# An antibody Fv against the helical face of SepF

The target is the cell division protein SepF from Methanobrevibacter: MSFIDTLKRSLGFDEETREPVTSEYADDILENDFYIAPEQPFYEIILIRPRTVDDMDYVFDQIVEENNPVIVDLAFLENEGPDPFQMAGEKIKILRKEYKAEAISLCKGPDKNMIILTPPRIKIIKKE

The starting antibody Fv: VH: QVQLKQSDAELVKPGASVKISCKASGYNFTRSAMHWVKQKPEQGLDWIGYIYPQSGFIKYNEKFKDKVTLTADKSSSTASMHLNSLTSEDSAVYFCKRMFRDHEYWGQGTTLTVSS VL: DILMTQSHKFMSTSVGDRVSITCKASQDVGNDLAWYQQKPGRSPKVLIYSARLRATGVPDRFTGSGSGTDFTLTISNVQSEDLTDYFCQQDYDDPWTFGVGTKLELK

The two are predicted to dock like this:
């Protein structure tokens, strides 16, 4: 049970409720034909700690093609040679600016630097 | 193979309107922004704006807001730029441009000549 | 709008030389600076993004440096195909703006 599981459920519900006209009335209720059939079946929230800058290609594919949120731990790249952290940051900037993804820092510590990236249909809500 | 193919050169009269198109292939057209750029001879490049096809969101450079309308047709994977009330100042080469992951791709350019 | 100034419209060089092309922004743009190459009749090609990161497939002889307001594109061991136009562009703030370009010529 986790924050991630809650986020997954919310996103799937939203997409499912937006779809059309087609056969919602038939499903209503009734009984048990009661299944959840979202326009996207289910989301996965991916957790990855990239070890090379090329591992960020997987992050692109999850956000852009698979429509899955990704939690990225940048700590390994941050501790590598001179440029890998900046290169990863630039790929995240491209995801935000060109692909309309959202990115929010989750935590930063001695051995962690975690951000969550979400595709455009998944809104991150900050609670005070 | 990612490709951006633009429509052919146009020769038009002042006061007319024109549509320049950019057909995308080889990747997911709807999920990344399509930018447009103007280049006049001897002058640099001017960023016109972009459209994000999935939502239809458009951002214009204010310089072009009253001149240009951007559209996208998801079913044909084609972005288009409409220019209105043409003057000689609109004569230029126009490019479409977009990203695939961290790679930048440009169309071949469409030359617009506005002449009496 | 952020003005991007390339102080030399033309620069002469020889094959094998090292040449540096400069670009100055009218305000601090951090590292949000790209360098483009454009050959006659062709579309622009990005060489450097984020001030110093080489785009995929760009030869090592192209190096970007600088941050803030002053940026440099350095071409070591100039090749004949490098004798063309180079533009800087900032993507820090809207509207994104370009320098007017520097043309490298054979002296």
């Amino acid at each position: 049970m986790s924050f991630i599981d809650t986020l997954k459920r919310s996103l799937g519900f939203d997409e499912e409720t937006r779809e059309p006209v087609t056969s919602e009335y038939a499903d209503d209720i009734l009984e048990n034909d009661f299944y959840i059939a979202p326009e996207q079946p289910f989301y996965e929230i991916i957790l990855i700690r990239p070890r090379t800058v090329d591992d960020m290609d997987y992050v692109f594919d999850q956000i852009v093609e698979e429509n899955n949120p990704v939690i990225v731990d940048l700590a390994f790249l941050e501790n590598e040679g001179p440029d890998p952290f900046q290169m990863a940051g630039e790929k995240i900037k491209i995801l935000r600016k060109e692909y309309k993804a959202e990115a929010i820092s989750l935590c930063k510590g001695p051995d962690k630097n975690m951000i969550i990236l979400t595709p455009p249909r998944i809104k991150i809500i900050k609670k005070e | 193979q990612v490709q951006l193919k633009q429509s052919d050169a146009e020769l038009v009269k002042p006061g007319a309107s024109v549509k320049i198109s950019c057909k995308a292939s080889g990747y997911n057209f709807t999920r990344s922004a399509m930018h447009w750029v103007k280049q006049k001879p001897e002058q640099g490049l001017d960023w016109i704006g972009y459209i994000y096809p999935q939502s239809g969101f458009i951002k214009y450079n204010e310089k072009f807001k009253d001149k240009v309308t951007l559209t996208a047709d998801k079913s044909s994977s084609t972005a288009s730029m409409h220019l209105n009330s043409l003057t000689s100042e609109d004569s230029a080469v126009y490019f479409c441009k977009r990203m695939f992951r961290d790679h930048e791709y440009w169309g071949q350019g469409t030359t617009l000549t506005v002449s009496s | 709008d952020i003005l991007m100034t390339q102080s030399h419209k033309f620069m002469s060089t020889s094959v094998g030389d090292r040449v540096s092309i400069t670009c100055k922004a009218s305000q601090d743009v951090g590292n949000d600076l790209a360098w483009y190459q454009q050959k006659p009749g062709r579309s622009p090609k990005v060489l450097i993004y984020s001030a110093r990161l080489r785009a995929t497939g760009v030869p090592d002889r192209f190096t970007g440096s600088g941050s803030g307001t002053d940026f440099t594109l350095t071409i070591s061991n100039v090749q004949s195909e490098d004798l063309t136009d180079y533009f800087c562009q900032q993507d820090y703030d809207d509207p994104w703006t370009f320098g007017v370009g520097t043309k490298l010529e054979l002296k």

The site is mostly helical. One stretch presents F60 and V64 among the acidic D57, D61 and E65. Another, from P82 to Y99, mixes charged side chains with the hydrophobic M87 and I94. Loops add N67, K100 and P120.

Antibody residues carry H: (heavy) or L: (light), numbered sequentially along each chain; target residues have no prefix. All structures and binding effects here are computed, not measured.

## Around K91 and K100

Trial 1 makes H:D102→G/L:Y49→Q. H:D102 forms a salt bridge with K91, and L:Y49 lies against E90. Compared with the running best, still the starting design, the variant shows a large predicted loss of affinity. No reliable pose emerges. Losing both a charge pair and an aromatic surface may be too much.

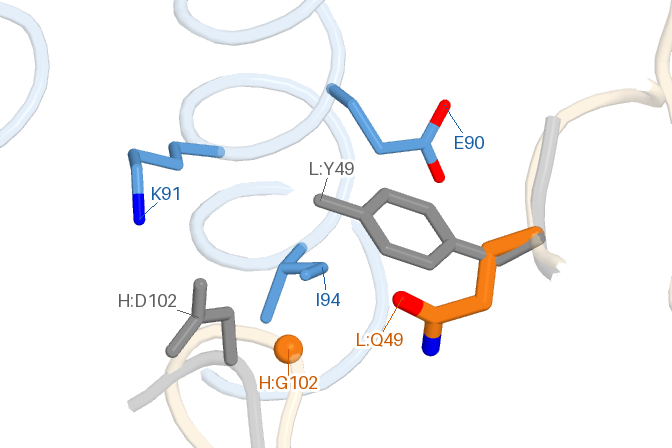
H:D102→G/L:Y49→Q near E90, K91 and I94, with old side chains gray, new ones orange and target residues blue. Throughout, dashed lines are the polar contacts of just the one model drawn; the description keeps to bonds found in a majority of the models.

Trial 2 makes H:Y52→F/H:M99→N. H:Y52 rests on Y99 and K100 and hydrogen-bonds to the Y99 backbone; H:M99 covers I94 and E98, its backbone bonding to Y99. By the model's reckoning, this is a much weaker binder, with no settled position. Phenylalanine lacks the hydroxyl, and short, polar asparagine probably covers I94 poorly.

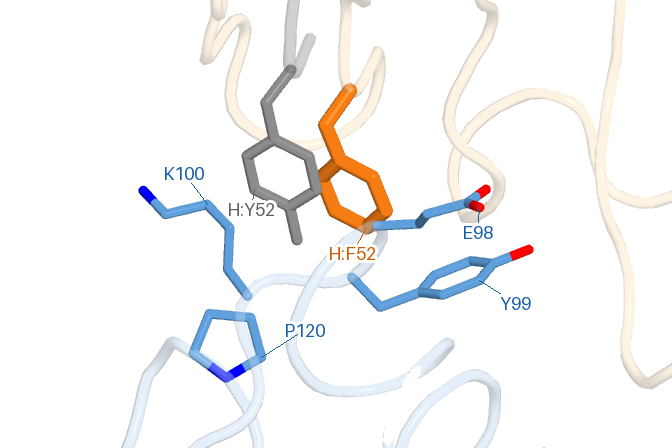
H:Y52→F with E98, Y99, K100 and P120.

Trial 3, H:D102→N/L:D91→G, replaces the salt-bridge partners of K91 and K93, respectively. Affinity probably sinks far below the running best, and the binder cannot be placed with confidence. Removing acids from both lysines at once is a plausible cause.

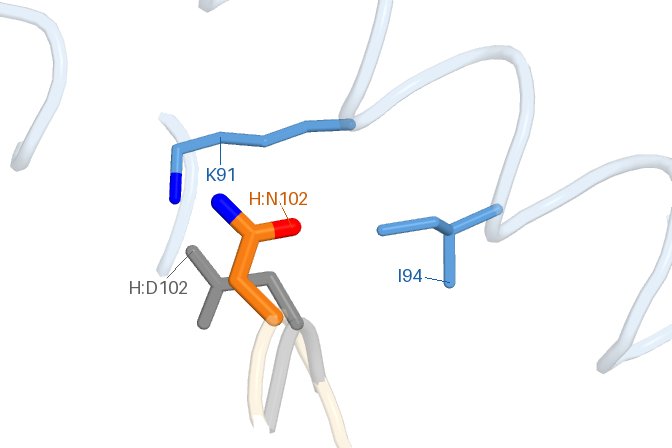
H:D102→N with K91 and I94.

Trial 4 makes H:Y52→F/H:D102→K/L:N31→D, altering the contacts with Y99, K100 and K91, plus a glancing one between L:N31 and Q86. There is reason to expect far weaker binding. The pose is uncertain, though a lysine facing K91 suggests repulsion.

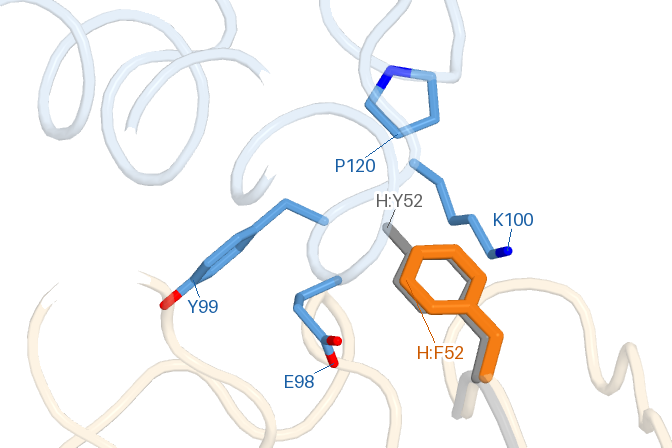
H:Y52→F beside E98, Y99, K100 and P120.

Trial 5 makes H:A33→L/H:D102→S. H:A33 shares a backbone hydrogen bond with E98, and H:D102 pairs with K91. The interface is predicted to become stronger, and this becomes the running best. Leucine keeps the backbone bond and adds packing on E98, while serine hydrogen-bonds to K91 and nestles against it. Together they apparently outweigh lost contacts from H:Y52 to Y99 and lost packing of H:Y50 on K100. The K91 salt bridge seems dispensable here.

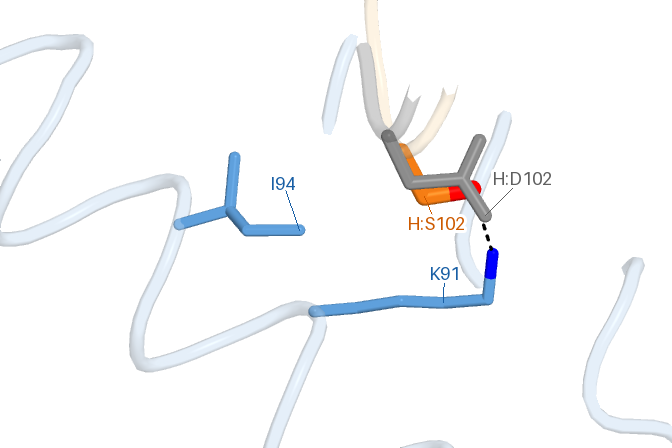
H:D102→S with K91 and I94.

## The rim and the approach to Y99

Trial 6 makes H:F57→D/H:I58→T/L:N31→L. H:F57 grazes K100, H:I58 has no lasting contact, and L:N31 brushes Q86. Compared with the running best, the variant shows a predicted gain in affinity, so all three changes carry forward. The contacts do not explain why. Neither new heavy-chain residue holds the target, the leucine still only brushes Q86, and the H:Y50 bond to K100 and the L:R52 salt bridge with D83 disappear.

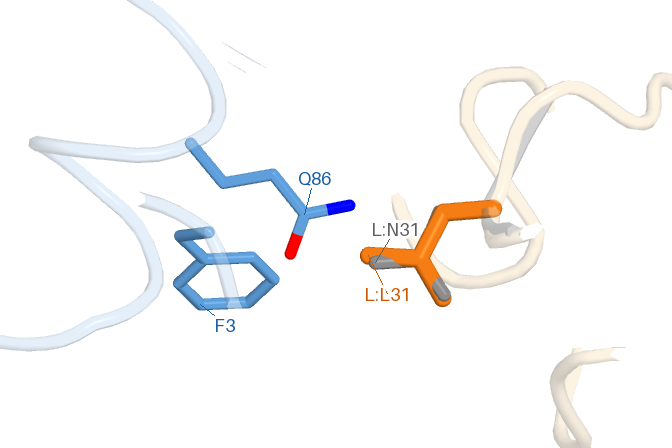
L:N31→L with F3 and Q86.

Trial 7 makes H:R31→A/H:Y52→S/L:Y92→V. H:R31 lies on V64 and bonds to its backbone, H:Y52 rests on K100, and L:Y92 skims K97. By the model's reckoning, the variant binds about as well as the running best, which stays. Alanine meets Y99, serine leaves the target, and valine's backbone bonds to K97. H:L33 and H:Y50 take up contact with K100, perhaps offsetting the losses.

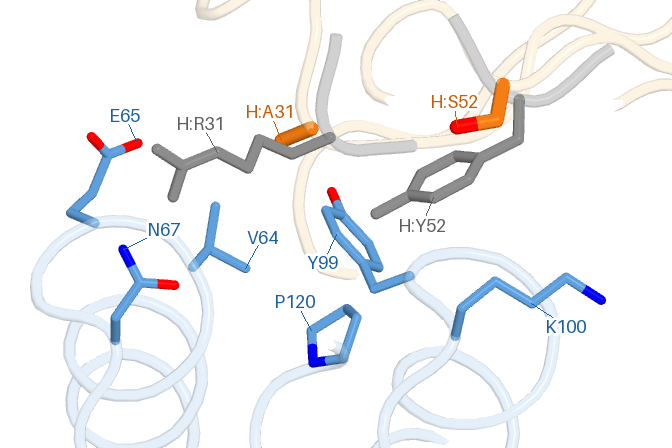
H:R31→A/H:Y52→S with V64, E65, Y99 and K100.

Trial 8 makes H:S32→D/H:F100→L. H:S32 sits against Y99, which H:F100 touches only lightly. Affinity probably drops far below the running best, and no dependable complex results. Aspartate may be costly to bury beside Y99 and the acidic E98, although the missing phenylalanine could also matter.

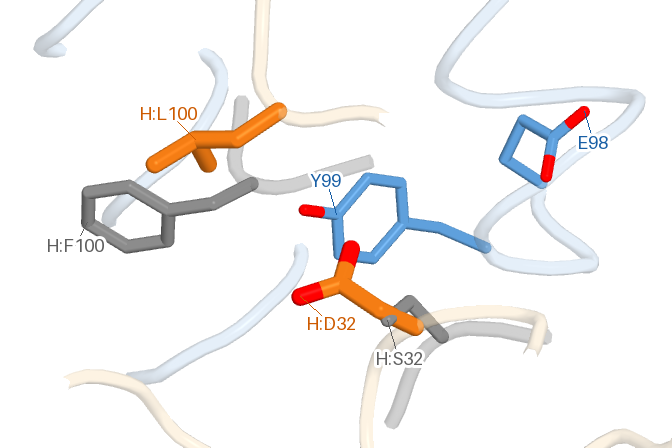
H:S32→D/H:F100→L with E98 and Y99.

Trial 9 makes H:Q54→R/L:Y92→K. H:Q54 has no steady partner, and L:Y92 skims K97. There is reason to expect neither stronger nor weaker binding, so neither change is kept. Arginine just reaches N67 and P120, and L:R52 regains D83. Lysine bonds to K97 through its backbone, as valine does, suggesting that this side chain matters little.

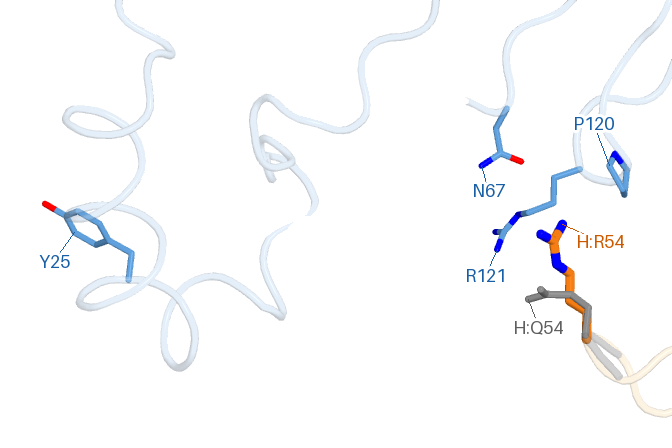
H:Q54→R with Y25, N67, P120 and R121.

## The F60 and Q86 patches

Trial 10 makes H:R101→N/L:L53→V. H:R101 forms salt bridges with D57 and D61, leans on F60 and bonds through its backbone to Y99; L:L53 covers Q86 and M87. The interface is predicted to become much weaker. Asparagine retains only F60, valine scarcely reaches M87, and the bonds from H:S102 to K91 and L:S50 to Q86 go. Both replacements are probably too short.

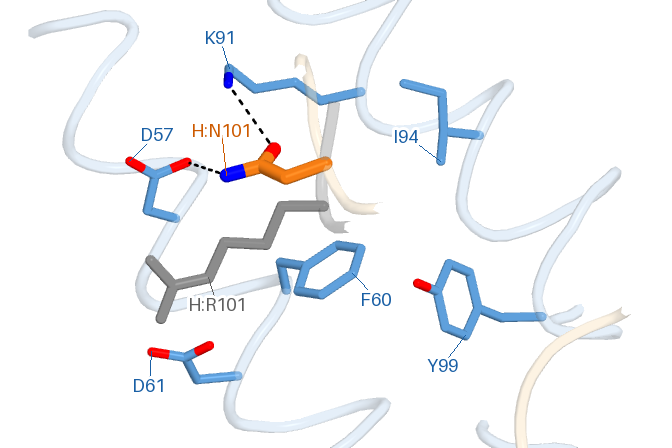
H:R101→N with D57, F60, D61 and Y99.

Trial 11 makes H:Y52→L/L:Y49→I/L:S50→L. The tyrosines rest on K100 and E90, respectively, while L:S50 hydrogen-bonds to Q86 through side chain and backbone. Compared with the running best, the variant shows a predicted loss of affinity. H:L52 hardly meets K100, L:I49 shifts to M87, and L:L50 lies on Q86 and E90 without bonding. L:R52 also loses its Q86 bond, suggesting that packing is a poor substitute for polar partners around this amide.

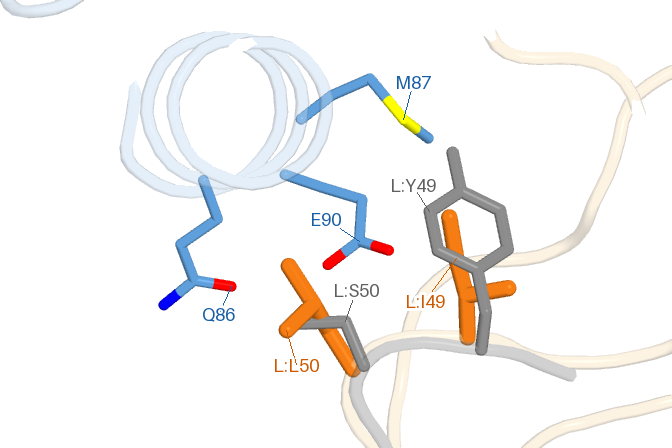
L:Y49→I/L:S50→L with Q86, M87 and E90.

Trial 12, H:S32→H/L:S50→L, replaces the serines touching Y99 and bonding to Q86. By the model's reckoning, this is a far weaker binder, without a trustworthy pose. Since L:S50→L still allows a pose in trial 11, crowding by histidine is a reasonable suspicion.

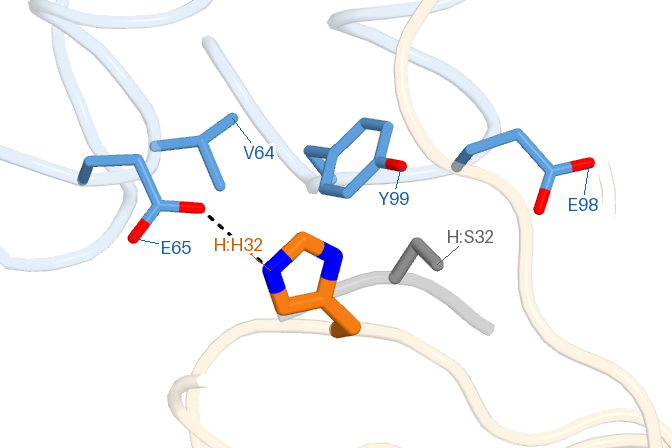
H:S32→H with V64, E65, E98 and Y99.

Trial 13 makes H:R31→K/H:R101→Y. H:R31 holds V64, while H:R101 engages D57, D61, F60 and Y99. Affinity probably rises above the running best, and the variant takes its place. Lysine keeps the V64 contacts and adds Y99. Tyrosine gives up the salt bridges but spreads over F60, D61 and V64, hydrogen-bonds to D61 and preserves the backbone bond to Y99. L:R52 recovers D83 too. A ring with a polar tip plausibly suits this hydrophobic patch edged by acids, though the two changes share the credit.

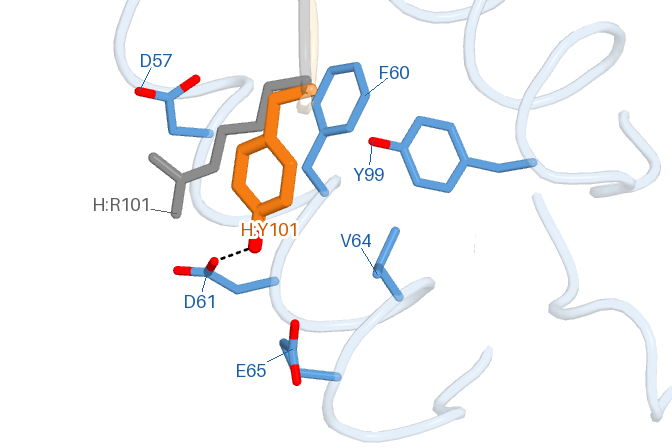
H:R101→Y with D57, F60, D61, V64 and Y99.

## E98 and the surrounding contacts

Trial 14 makes H:L33→F/L:R52→K. H:L33 now lies against E98 and K100, keeping its backbone bond; L:R52 pairs with D83 and both bonds to and rests on Q86. There is reason to expect much weaker binding, and no clear pose is found. Phenylalanine may be too bulky, and lysine cannot reproduce arginine's broad hydrogen-bonding head.

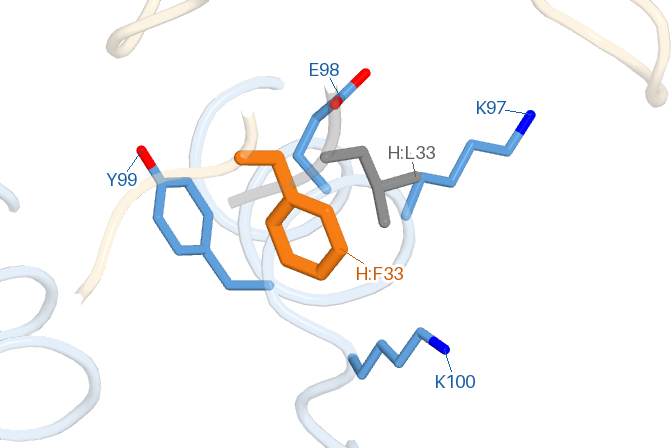
H:L33→F with K97, E98, Y99 and K100.

Trial 15, H:L33→D/H:S102→T, alters the residue against E98 and K100 and the one bonding to K91. The interface is predicted to become far weaker, with its arrangement unresolved. Aspartate likely repels E98, and threonine's extra methyl may also fit badly.

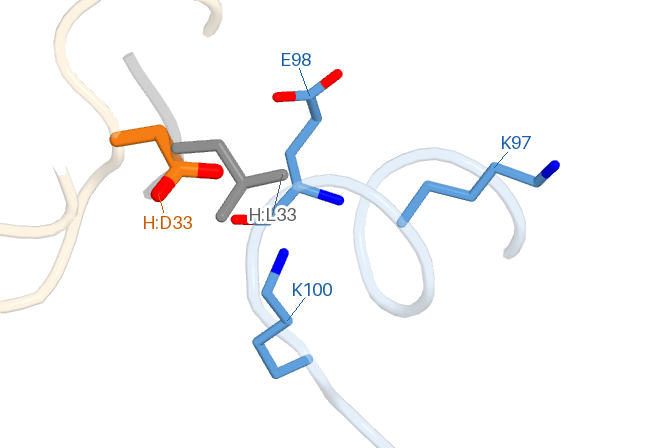
H:L33→D with K97, E98 and K100.

Trial 16 makes H:S32→N/H:Y50→L/L:Y92→I. H:S32 meets Y99, H:Y50 grazes K100, and the L:Y92 backbone now bonds to K97. Compared with the running best, the variant shows a large predicted loss of affinity, and its placement is doubtful. Every larger residue tried at H:32 accompanies such a loss, hinting at tight space, though none is tested alone.

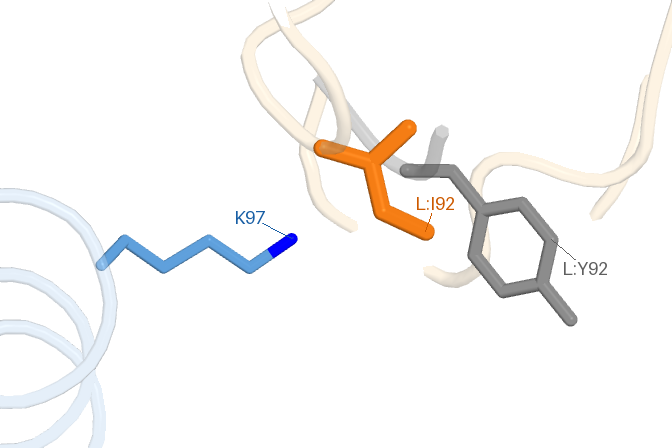
L:Y92→I with K97.

Trial 17 makes H:Y101→I/L:L31→I/L:R52→Q. H:Y101 engages F60, D61, V64 and Y99, L:L31 brushes Q86, and L:R52 holds D83 and Q86. By the model's reckoning, the variant is much weaker. L:I31 settles on Q86, and glutamine hydrogen-bonds to D83 and Q86 but offers no charge. H:I101 touches only F60 and K91, while H:M99 loses I94 and Y99 and H:S102 loses K91. Losing the ring probably unsettles the whole CDR-H3 loop.

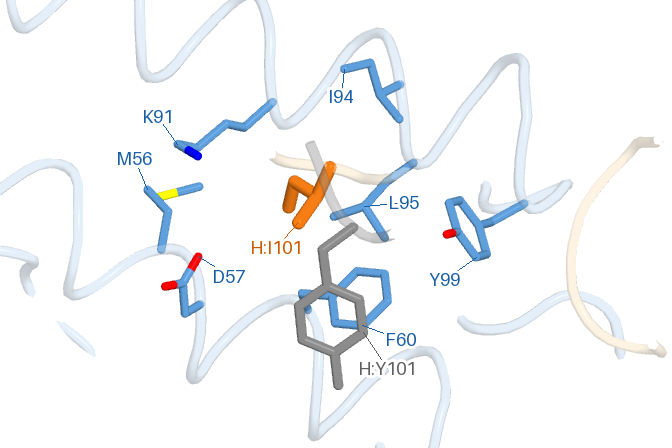
H:Y101→I with D57, F60, K91, I94 and Y99.

## What SepF wants from a binder

The overall best comes from trial 13 and is predicted to bind far better than the start, with a confidently modelled interface. It carries H:R31→K/H:A33→L/H:F57→D/H:I58→T/H:R101→Y/H:D102→S/L:N31→L.

Its sequence: VH: QVQLKQSDAELVKPGASVKISCKASGYNFTKSLMHWVKQKPEQGLDWIGYIYPQSGDTKYNEKFKDKVTLTADKSSSTASMHLNSLTSEDSAVYFCKRMFYSHEYWGQGTTLTVSS VL: DILMTQSHKFMSTSVGDRVSITCKASQDVGLDLAWYQQKPGRSPKVLIYSARLRATGVPDRFTGSGSGTDFTLTISNVQSEDLTDYFCQQDYDDPWTFGVGTKLELK

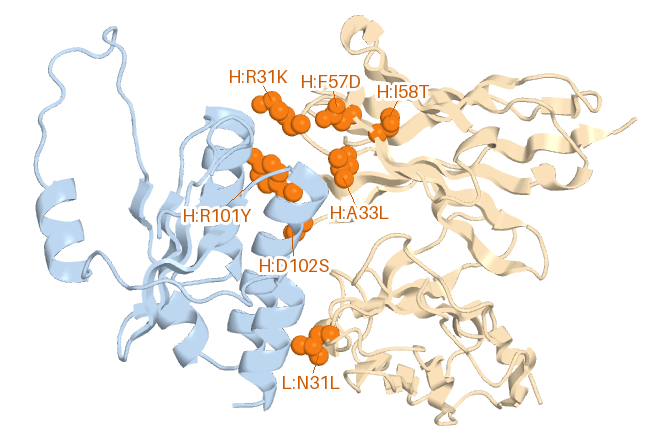
The whole final complex, with the target pale blue, the binder pale orange and side chains that differ from the start as orange spheres.

Every trial combines changes, so individual preferences remain inferences. In the heavy chain, the predictions favor a large side chain with a polar tip at H:101, best of all tyrosine, spanning F60, D61 and V64. Around E98 and Y99, they favor small H:S32 and medium, hydrophobic H:L33, with H:H35 bonding to E98 and H:M99 covering I94. Lysine suits H:31 beside V64, and serine suits H:102 beside K91.

In the light chain, they favor keeping the acids L:D32 and L:D91 facing K93, hydrogen bonding from L:S50 and L:R52 to Q86, that arginine's charge toward D83, and packing by L:Y49 on E90 and L:L53 on M87. H:54 and L:92 appear more tolerant.

The predictions argue against enlarging H:32, putting an acid or a ring at H:33, shortening H:101, placing a positive charge opposite K91, and trading the hydrogen bonds around Q86 for hydrophobic bulk.